# Shaping a helical minibinder for a Roadblock domain

How can a small helical protein grip a surface that mixes greasy side chains, exposed backbone and negative charge? Nonpolar groups favor being covered, while polar groups need partners to replace any water they lose. This site on a Roadblock/LAMTOR2 domain-containing protein from Saccharomycetaceae poses that problem to a 78-residue minibinder. Every structure and binding verdict here comes from computation, with no experiment behind it.

Target sequence: MIIQSRNVKTLLDTLLKPVEIEPISFTTNPLQSSVLLASTNGSVISFSNSSSVNGDSHSVNNLKMMSLLIRDKWSEDQAQTDDRPASNRYKYELDNTGLNTNIYTYEIEDLHACVAQIPQSDLLLLFIADASYPYGLLVLKMKKSLLAFQDMYGYKLD

Starting binder: MSPKEQLVKLLEELESYLQEAIKLGDKKVRKYTVKVAGMAIMTLFDENLSDKEKERKIKIIKKRKDKVKKLVEELKSQ

Each mutant is made from the current lead, the best design so far, and compared with it. Swaps always name binder residues.

## 1. V34A

In the binder's second helix, V34 rests against the target's S132 and P134, so what happens when it shrinks to alanine?

The mutant is a far better predicted binder and becomes the current lead. A34 keeps only the S132 contact. Binder residues L11, R30 and K31 now meet target F26, S132 and A131, respectively, although R30 loses its salt bridge to target D110. The smaller side chain probably lets the helix settle closer.

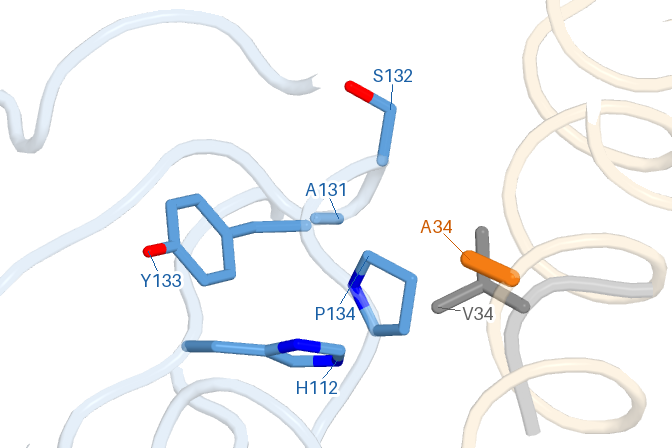
V34A beside target H112, A131, S132, Y133 and P134, with the old side chain gray, the new one orange and target residues blue. These views use one predicted model apiece and draw its polar contacts as dashes; the text follows the consensus of the predictions, so the two can differ.

## 2. E15G

Can glycine replace E15, a first-helix residue that lies against target F26 and T27 and hydrogen-bonds to the backbone and side chain of T27?

The swap is a predicted loss. G15 only grazes F26, the bonds to T27 vanish, and binder F45 leaves target P23. Losing those bonds is a likely cause, and glycine may also loosen the helix.

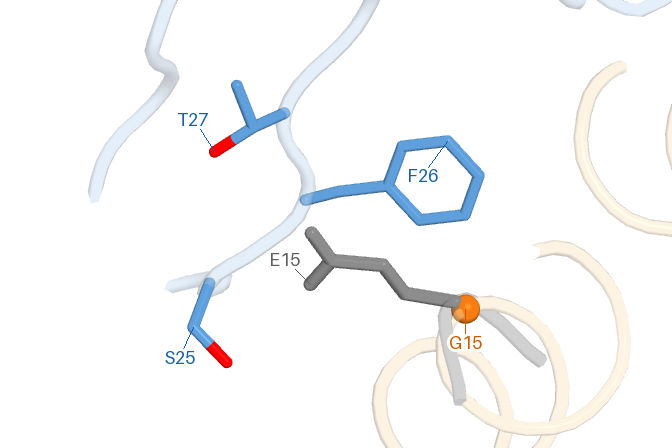
E15G beside target S25, F26 and T27.

## 3. E15Y

What if tyrosine takes the place of E15 against target F26 and T27?

This mutant is inferior by the score. Y15 retains F26 and a bond to the T27 backbone, but none to its side chain, while binder L18 and A37 lose F26. The ring may disturb the packing around it.

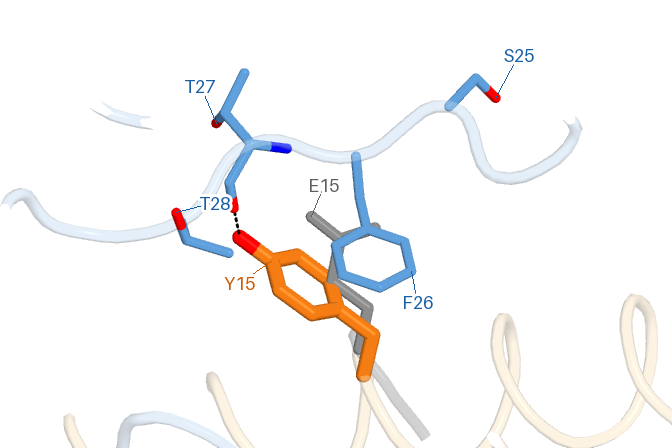
E15Y with target S25, F26, T27 and T28.

## 4. E15A

How does helix-friendly alanine fare where E15 meets target F26 and T27?

It makes the design far less likely to bind, by the model. A15 touches F26 but cannot bond to T27, which probably matters most. Binder V8 gains target I24, and binder F45 loses target P23. The contacts do not explain why alanine costs more than glycine.

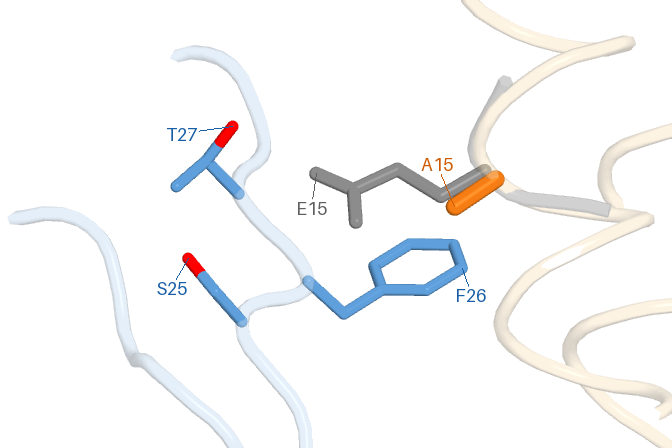
E15A near target S25, F26 and T27.

## 5. K35M

K35, on the binder's second helix, forms a salt bridge with target E107, so what does uncharged methionine do there?

The two designs are about level by the score, and the current lead keeps lysine. M35 gives up the bridge and just brushes target Y135. That charge pair seems to add little, perhaps because water competes for it.

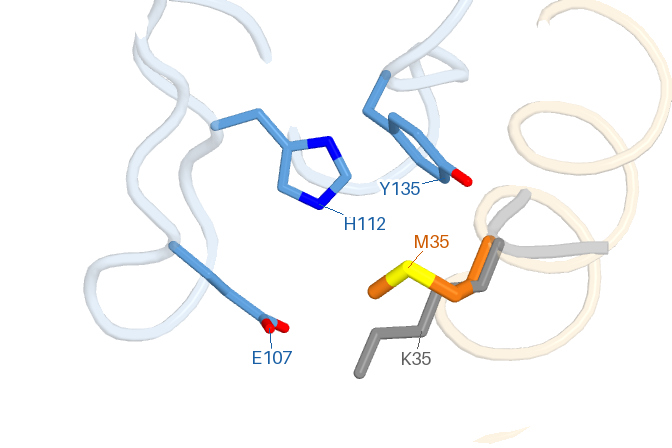
K35M with target E107, H112 and Y135.

## 6. I22L

Does it matter if I22, which leans on target S132 from the first helix, becomes leucine?

Predicted binding is essentially unchanged, so I22 stays. L22 makes only a glancing contact with S132, suggesting that the exact branching here is of little consequence.

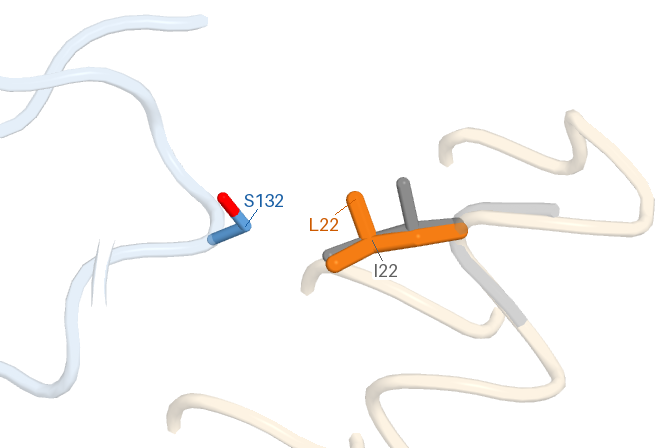
I22L next to target S132.

## 7. A37S

What comes of adding a hydroxyl to A37, which sits against target F26 and P134 from the second helix?

The mutant is about as likely to bind, by the model, and is not carried forward. S37 has the same partners as alanine, apparently being small enough to fit the same space.

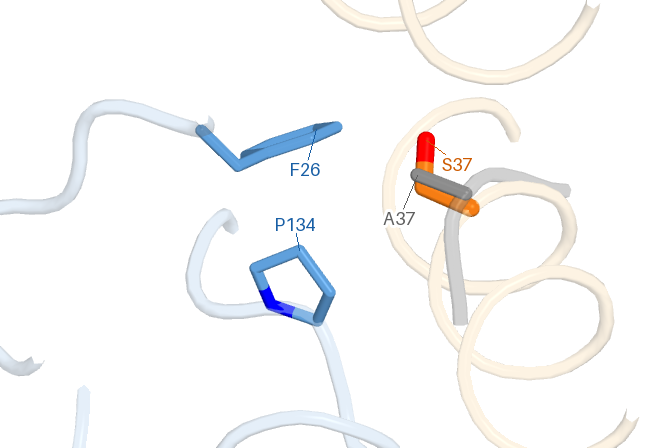
A37S with target F26 and P134.

## 8. I41T

The second helix presses I41 against target I24, G136, L137 and L140, so how does threonine compare?

It gives a poorer predicted binder. T41 holds G136 and L137 but no longer reaches I24 or L140. A shorter, more polar side chain probably covers this greasy patch less well.

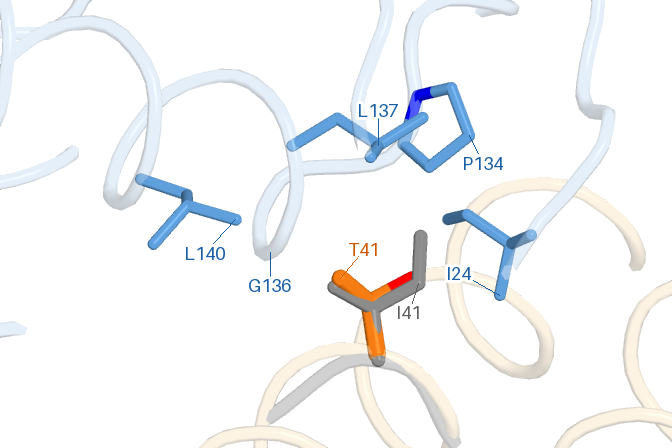
I41T among target I24, P134, G136, L137 and L140.

## 9. E15T

Can threonine, with its own hydroxyl, stand in for E15 against target F26 and T27?

The result is a large predicted loss. T15 touches F26 without bonding to T27. Binder E12 gains target I24, but binder K4 loses target P23, and binder L11 and A37 lose F26. Every replacement tried here drops the bond to the T27 side chain, suggesting that glutamate's reach and carboxylate both matter.

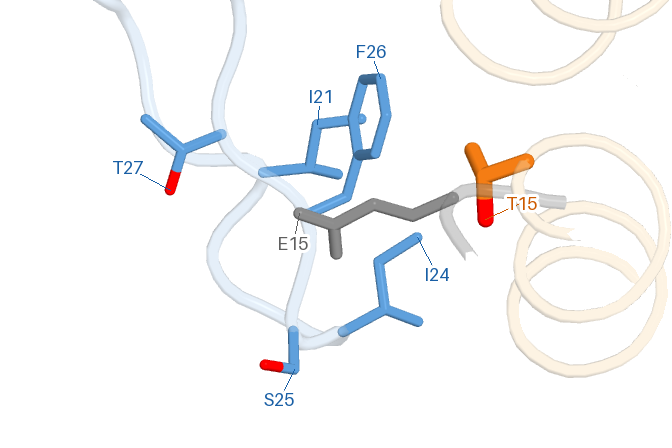
E15T with target I21, I24, S25, F26 and T27.

## 10. G38D

G38 of the second helix only skims target P134, Y135 and G136, so what follows when it becomes aspartate?

By the model, this mutant is less likely to bind. D38 lies against P134 and Y135 and bonds to the G136 backbone. However, binder K31 loses a bond to the target's E109 backbone, binder K35 its bridge to target E107, and binder A37 its contact with P134. Added negative charge may be unwelcome near the target's acidic residues.

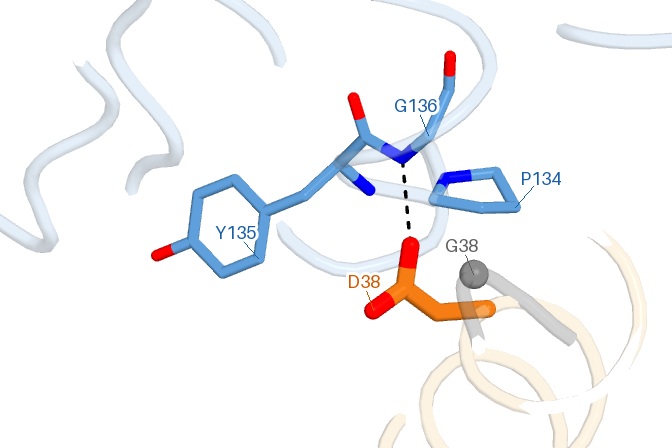
G38D beside target P134, Y135 and G136.

## 11. M42D

What does aspartate do in place of M42, which stretches from the second helix across target Y90, Y135, G136 and V139?

The design is far inferior by the score. D42 trades that packing for a hydrogen bond to Y90, and binder K31 and K35 again lose their links to target E109 and E107. Placing a charge against this largely nonpolar patch probably costs more than the bond repays.

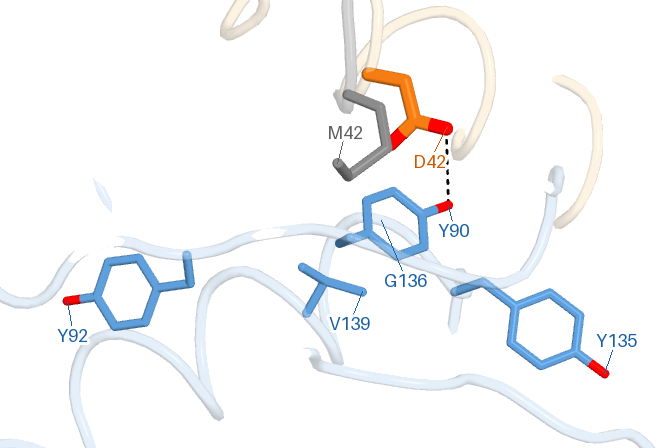
M42D with target Y90, Y92, Y135, G136 and V139.

## 12. M42F

Would phenylalanine suit the patch that M42 covers, around the target's Y90 and Y135?

This mutant is a far poorer predicted binder. The model cannot place it reliably on the target, so its contacts are unknown. A rigid ring may not fit where flexible methionine does.

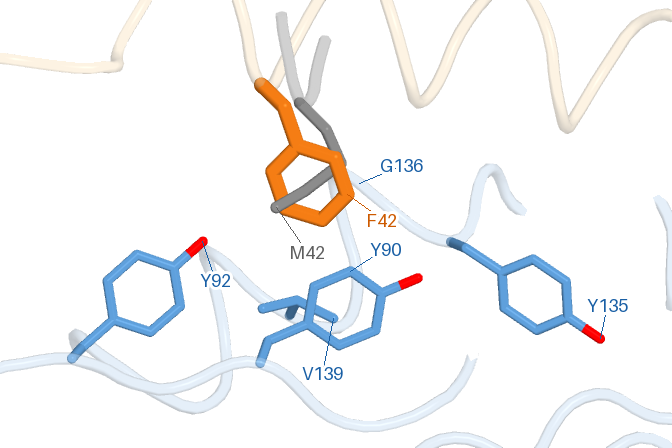
M42F with target Y90, Y92, Y135, G136 and V139.

## 13. K31L

How does leucine perform in place of second-helix K31, which touches target A131, pairs with target D110 and bonds to the target's E109 backbone?

A predicted loss follows. L31 keeps only A131. Lysine's charged tip appears useful on this acidic loop, where leucine can offer neither a salt bridge nor a hydrogen bond.

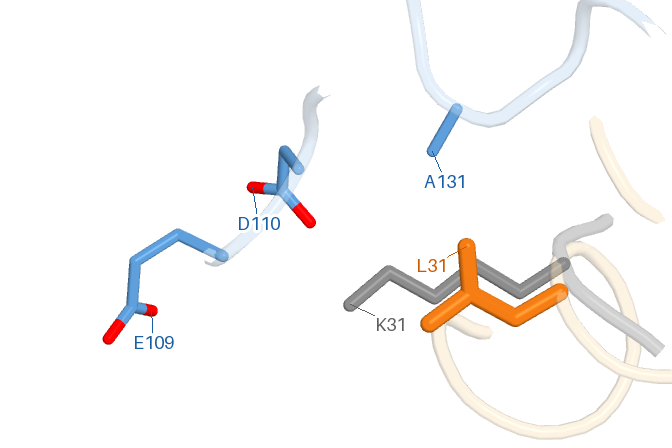
K31L near target E109, D110 and A131.

## 14. L11Y

L11 of the first helix nestles against target I24 and F26, so what changes with tyrosine?

The model rates the mutant less likely to bind. Y11 retains I24, but it loses F26, as do binder L18 and A37. Binder E15 also loses its bond to the target's T27 backbone. The larger ring may push the helix away from this loop.

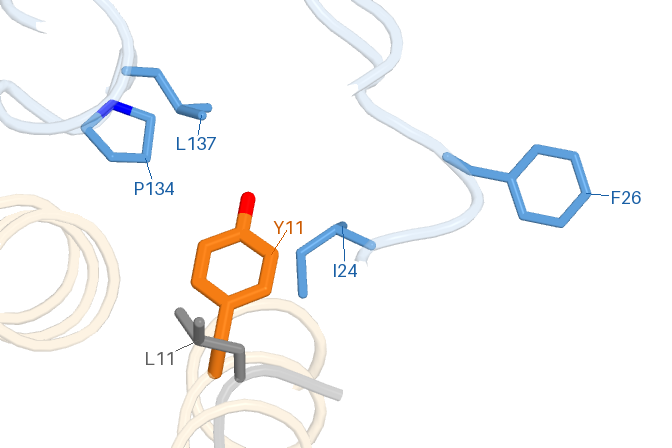
L11Y among target I24, F26, P134 and L137.

## 15. K31L/G38W

What if leucine replaces K31, beside target E109, D110 and A131, while tryptophan replaces G38, which skims target P134, Y135 and G136?

Together they bring a large predicted loss, and no trustworthy arrangement of the complex emerges. K31L alone costs less, so tryptophan probably adds to the damage, perhaps by crowding the interface.

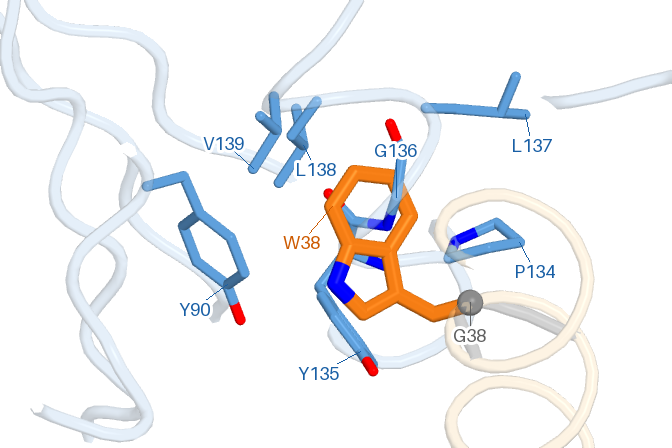
G38W laid onto the earlier design's pose, with nearby target residues including Y90, P134, Y135 and G136.

## 16. R30I

In the current lead, second-helix R30 rests on target S132, so how does isoleucine do there?

The mutant is superior by the score and becomes the current lead, carrying V34A/R30I. I30 also rests on S132, so the contacts do not explain the gain. With arginine's salt bridge already gone, a compact nonpolar residue may simply do the same job at less cost.

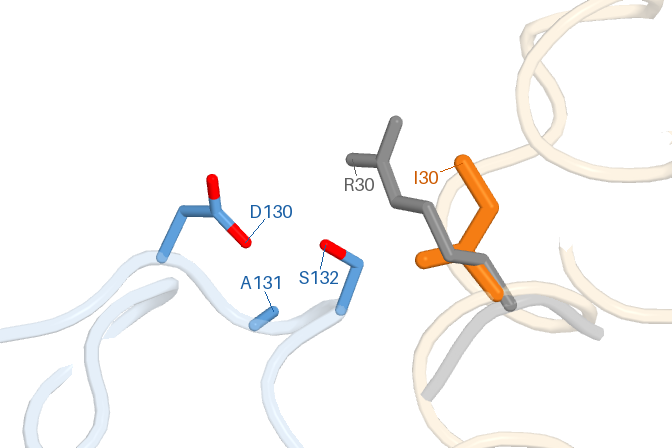
R30I beside target D130, A131 and S132.

## 17. L18Y

What does tyrosine bring to the first helix in place of L18, which touches target F26 and S132?

It yields a poorer predicted binder. Y18 keeps F26 and bonds to the S132 backbone, and binder A34 gains target P134. Yet binder K4 loses target P23, binder L11 loses F26, and binder E15 loses its bond to the target's T27 backbone. Making room for the ring seems to unsettle the first helix.

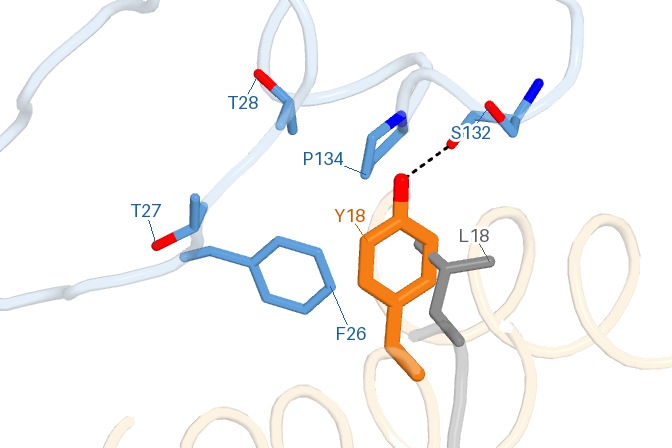
L18Y with target F26, T27, T28, S132 and P134.

## 18. I41L

Binder I41 now contacts target I24, P134, G136, L137 and L140, so how does its isomer leucine compare?

Leucine is inferior by the score. L41 misses P134 and L140, and binder V8 leaves target P23. New hydrogen bonds, from binder Q19 to the target's T27 backbone and from the binder's M39 backbone to target Y135, do not compensate. Threonine also loses L140, which suggests that isoleucine's particular shape suits this patch.

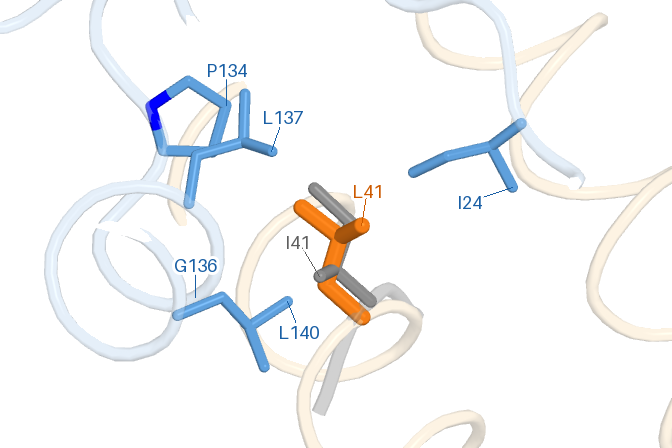
I41L among target I24, P134, G136, L137 and L140.

## 19. G38H/M42V

What happens when histidine replaces G38, which skims target P134, Y135 and G136, and valine replaces M42, which covers target Y90, Y135, G136 and V139?

The pair is a predicted gain, and the mutant becomes the current lead. H38 lies against Y135 and bonds to the G136 backbone, while V42 only brushes Y90 and G136. Binder Q19 bonds to the target's T27 backbone, and binder K31 takes over the bridge to target E107 from binder K35. Binder K27 loses its bridge to target D110, and binder I41 leaves target I24.

Histidine may supply the backbone bond without aspartate's charge, with valine making room one turn away. Neither swap is tested alone, so neither can take the credit.

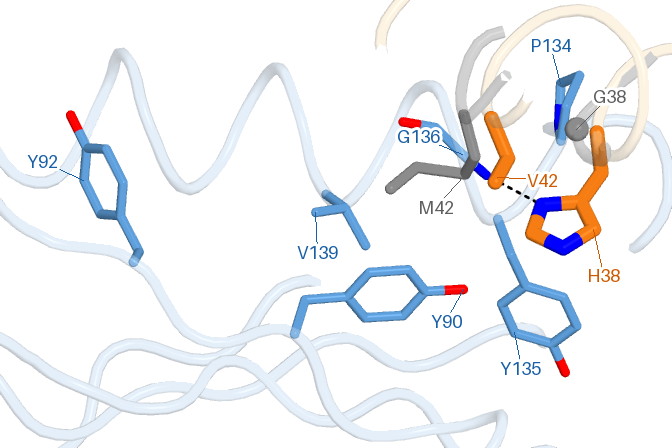
G38H/M42V with target Y90, Y92, P134, Y135, G136 and V139.

## What does this target want from a binder?

The best design overall is V34A/R30I/G38H/M42V, a far better predicted binder than the start.

Final sequence: MSPKEQLVKLLEELESYLQEAIKLGDKKVIKYTAKVAHMAIVTLFDENLSDKEKERKIKIIKKRKDKVKKLVEELKSQ

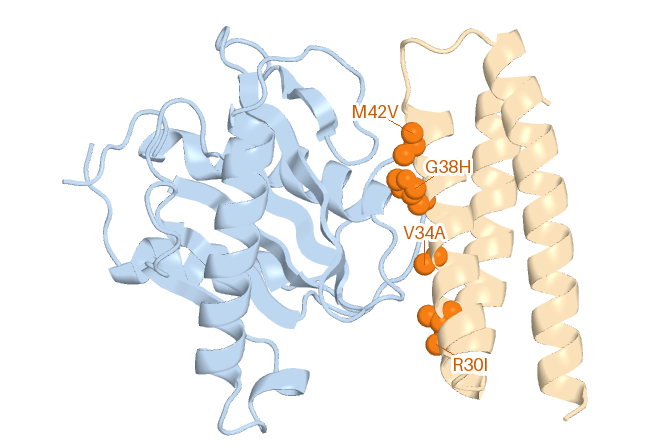
The whole final complex, with the target pale blue, the binder pale orange and the side chains changed by V34A/R30I/G38H/M42V as orange spheres.

On the binder's first helix, the predictions favor leucines at 11 and 18 around target F26, with glutamate at 15 bonding to target T27. Binder V8 and F45 extend the nonpolar cover over target P23, though neither is varied.

On the second helix, they favor small alanine at 34 and nonpolar isoleucine at 30 beside target S132, lysine at 31 facing target E107 and D110, and isoleucine at 41 on target L137 and L140. Histidine at 38, bonded to the target's G136 backbone, is favored together with valine at 42. Binder positions 22, 35 and 37 tolerate the swaps tried.

The predictions argue against tyrosine at binder positions 11 and 18, aspartate at 38 or 42, phenylalanine at 42 and probably tryptophan at 38. They also discourage giving up binder E15, K31 or I41. A new hydrogen bond is no guarantee of a predicted gain when it comes at the expense of existing packing.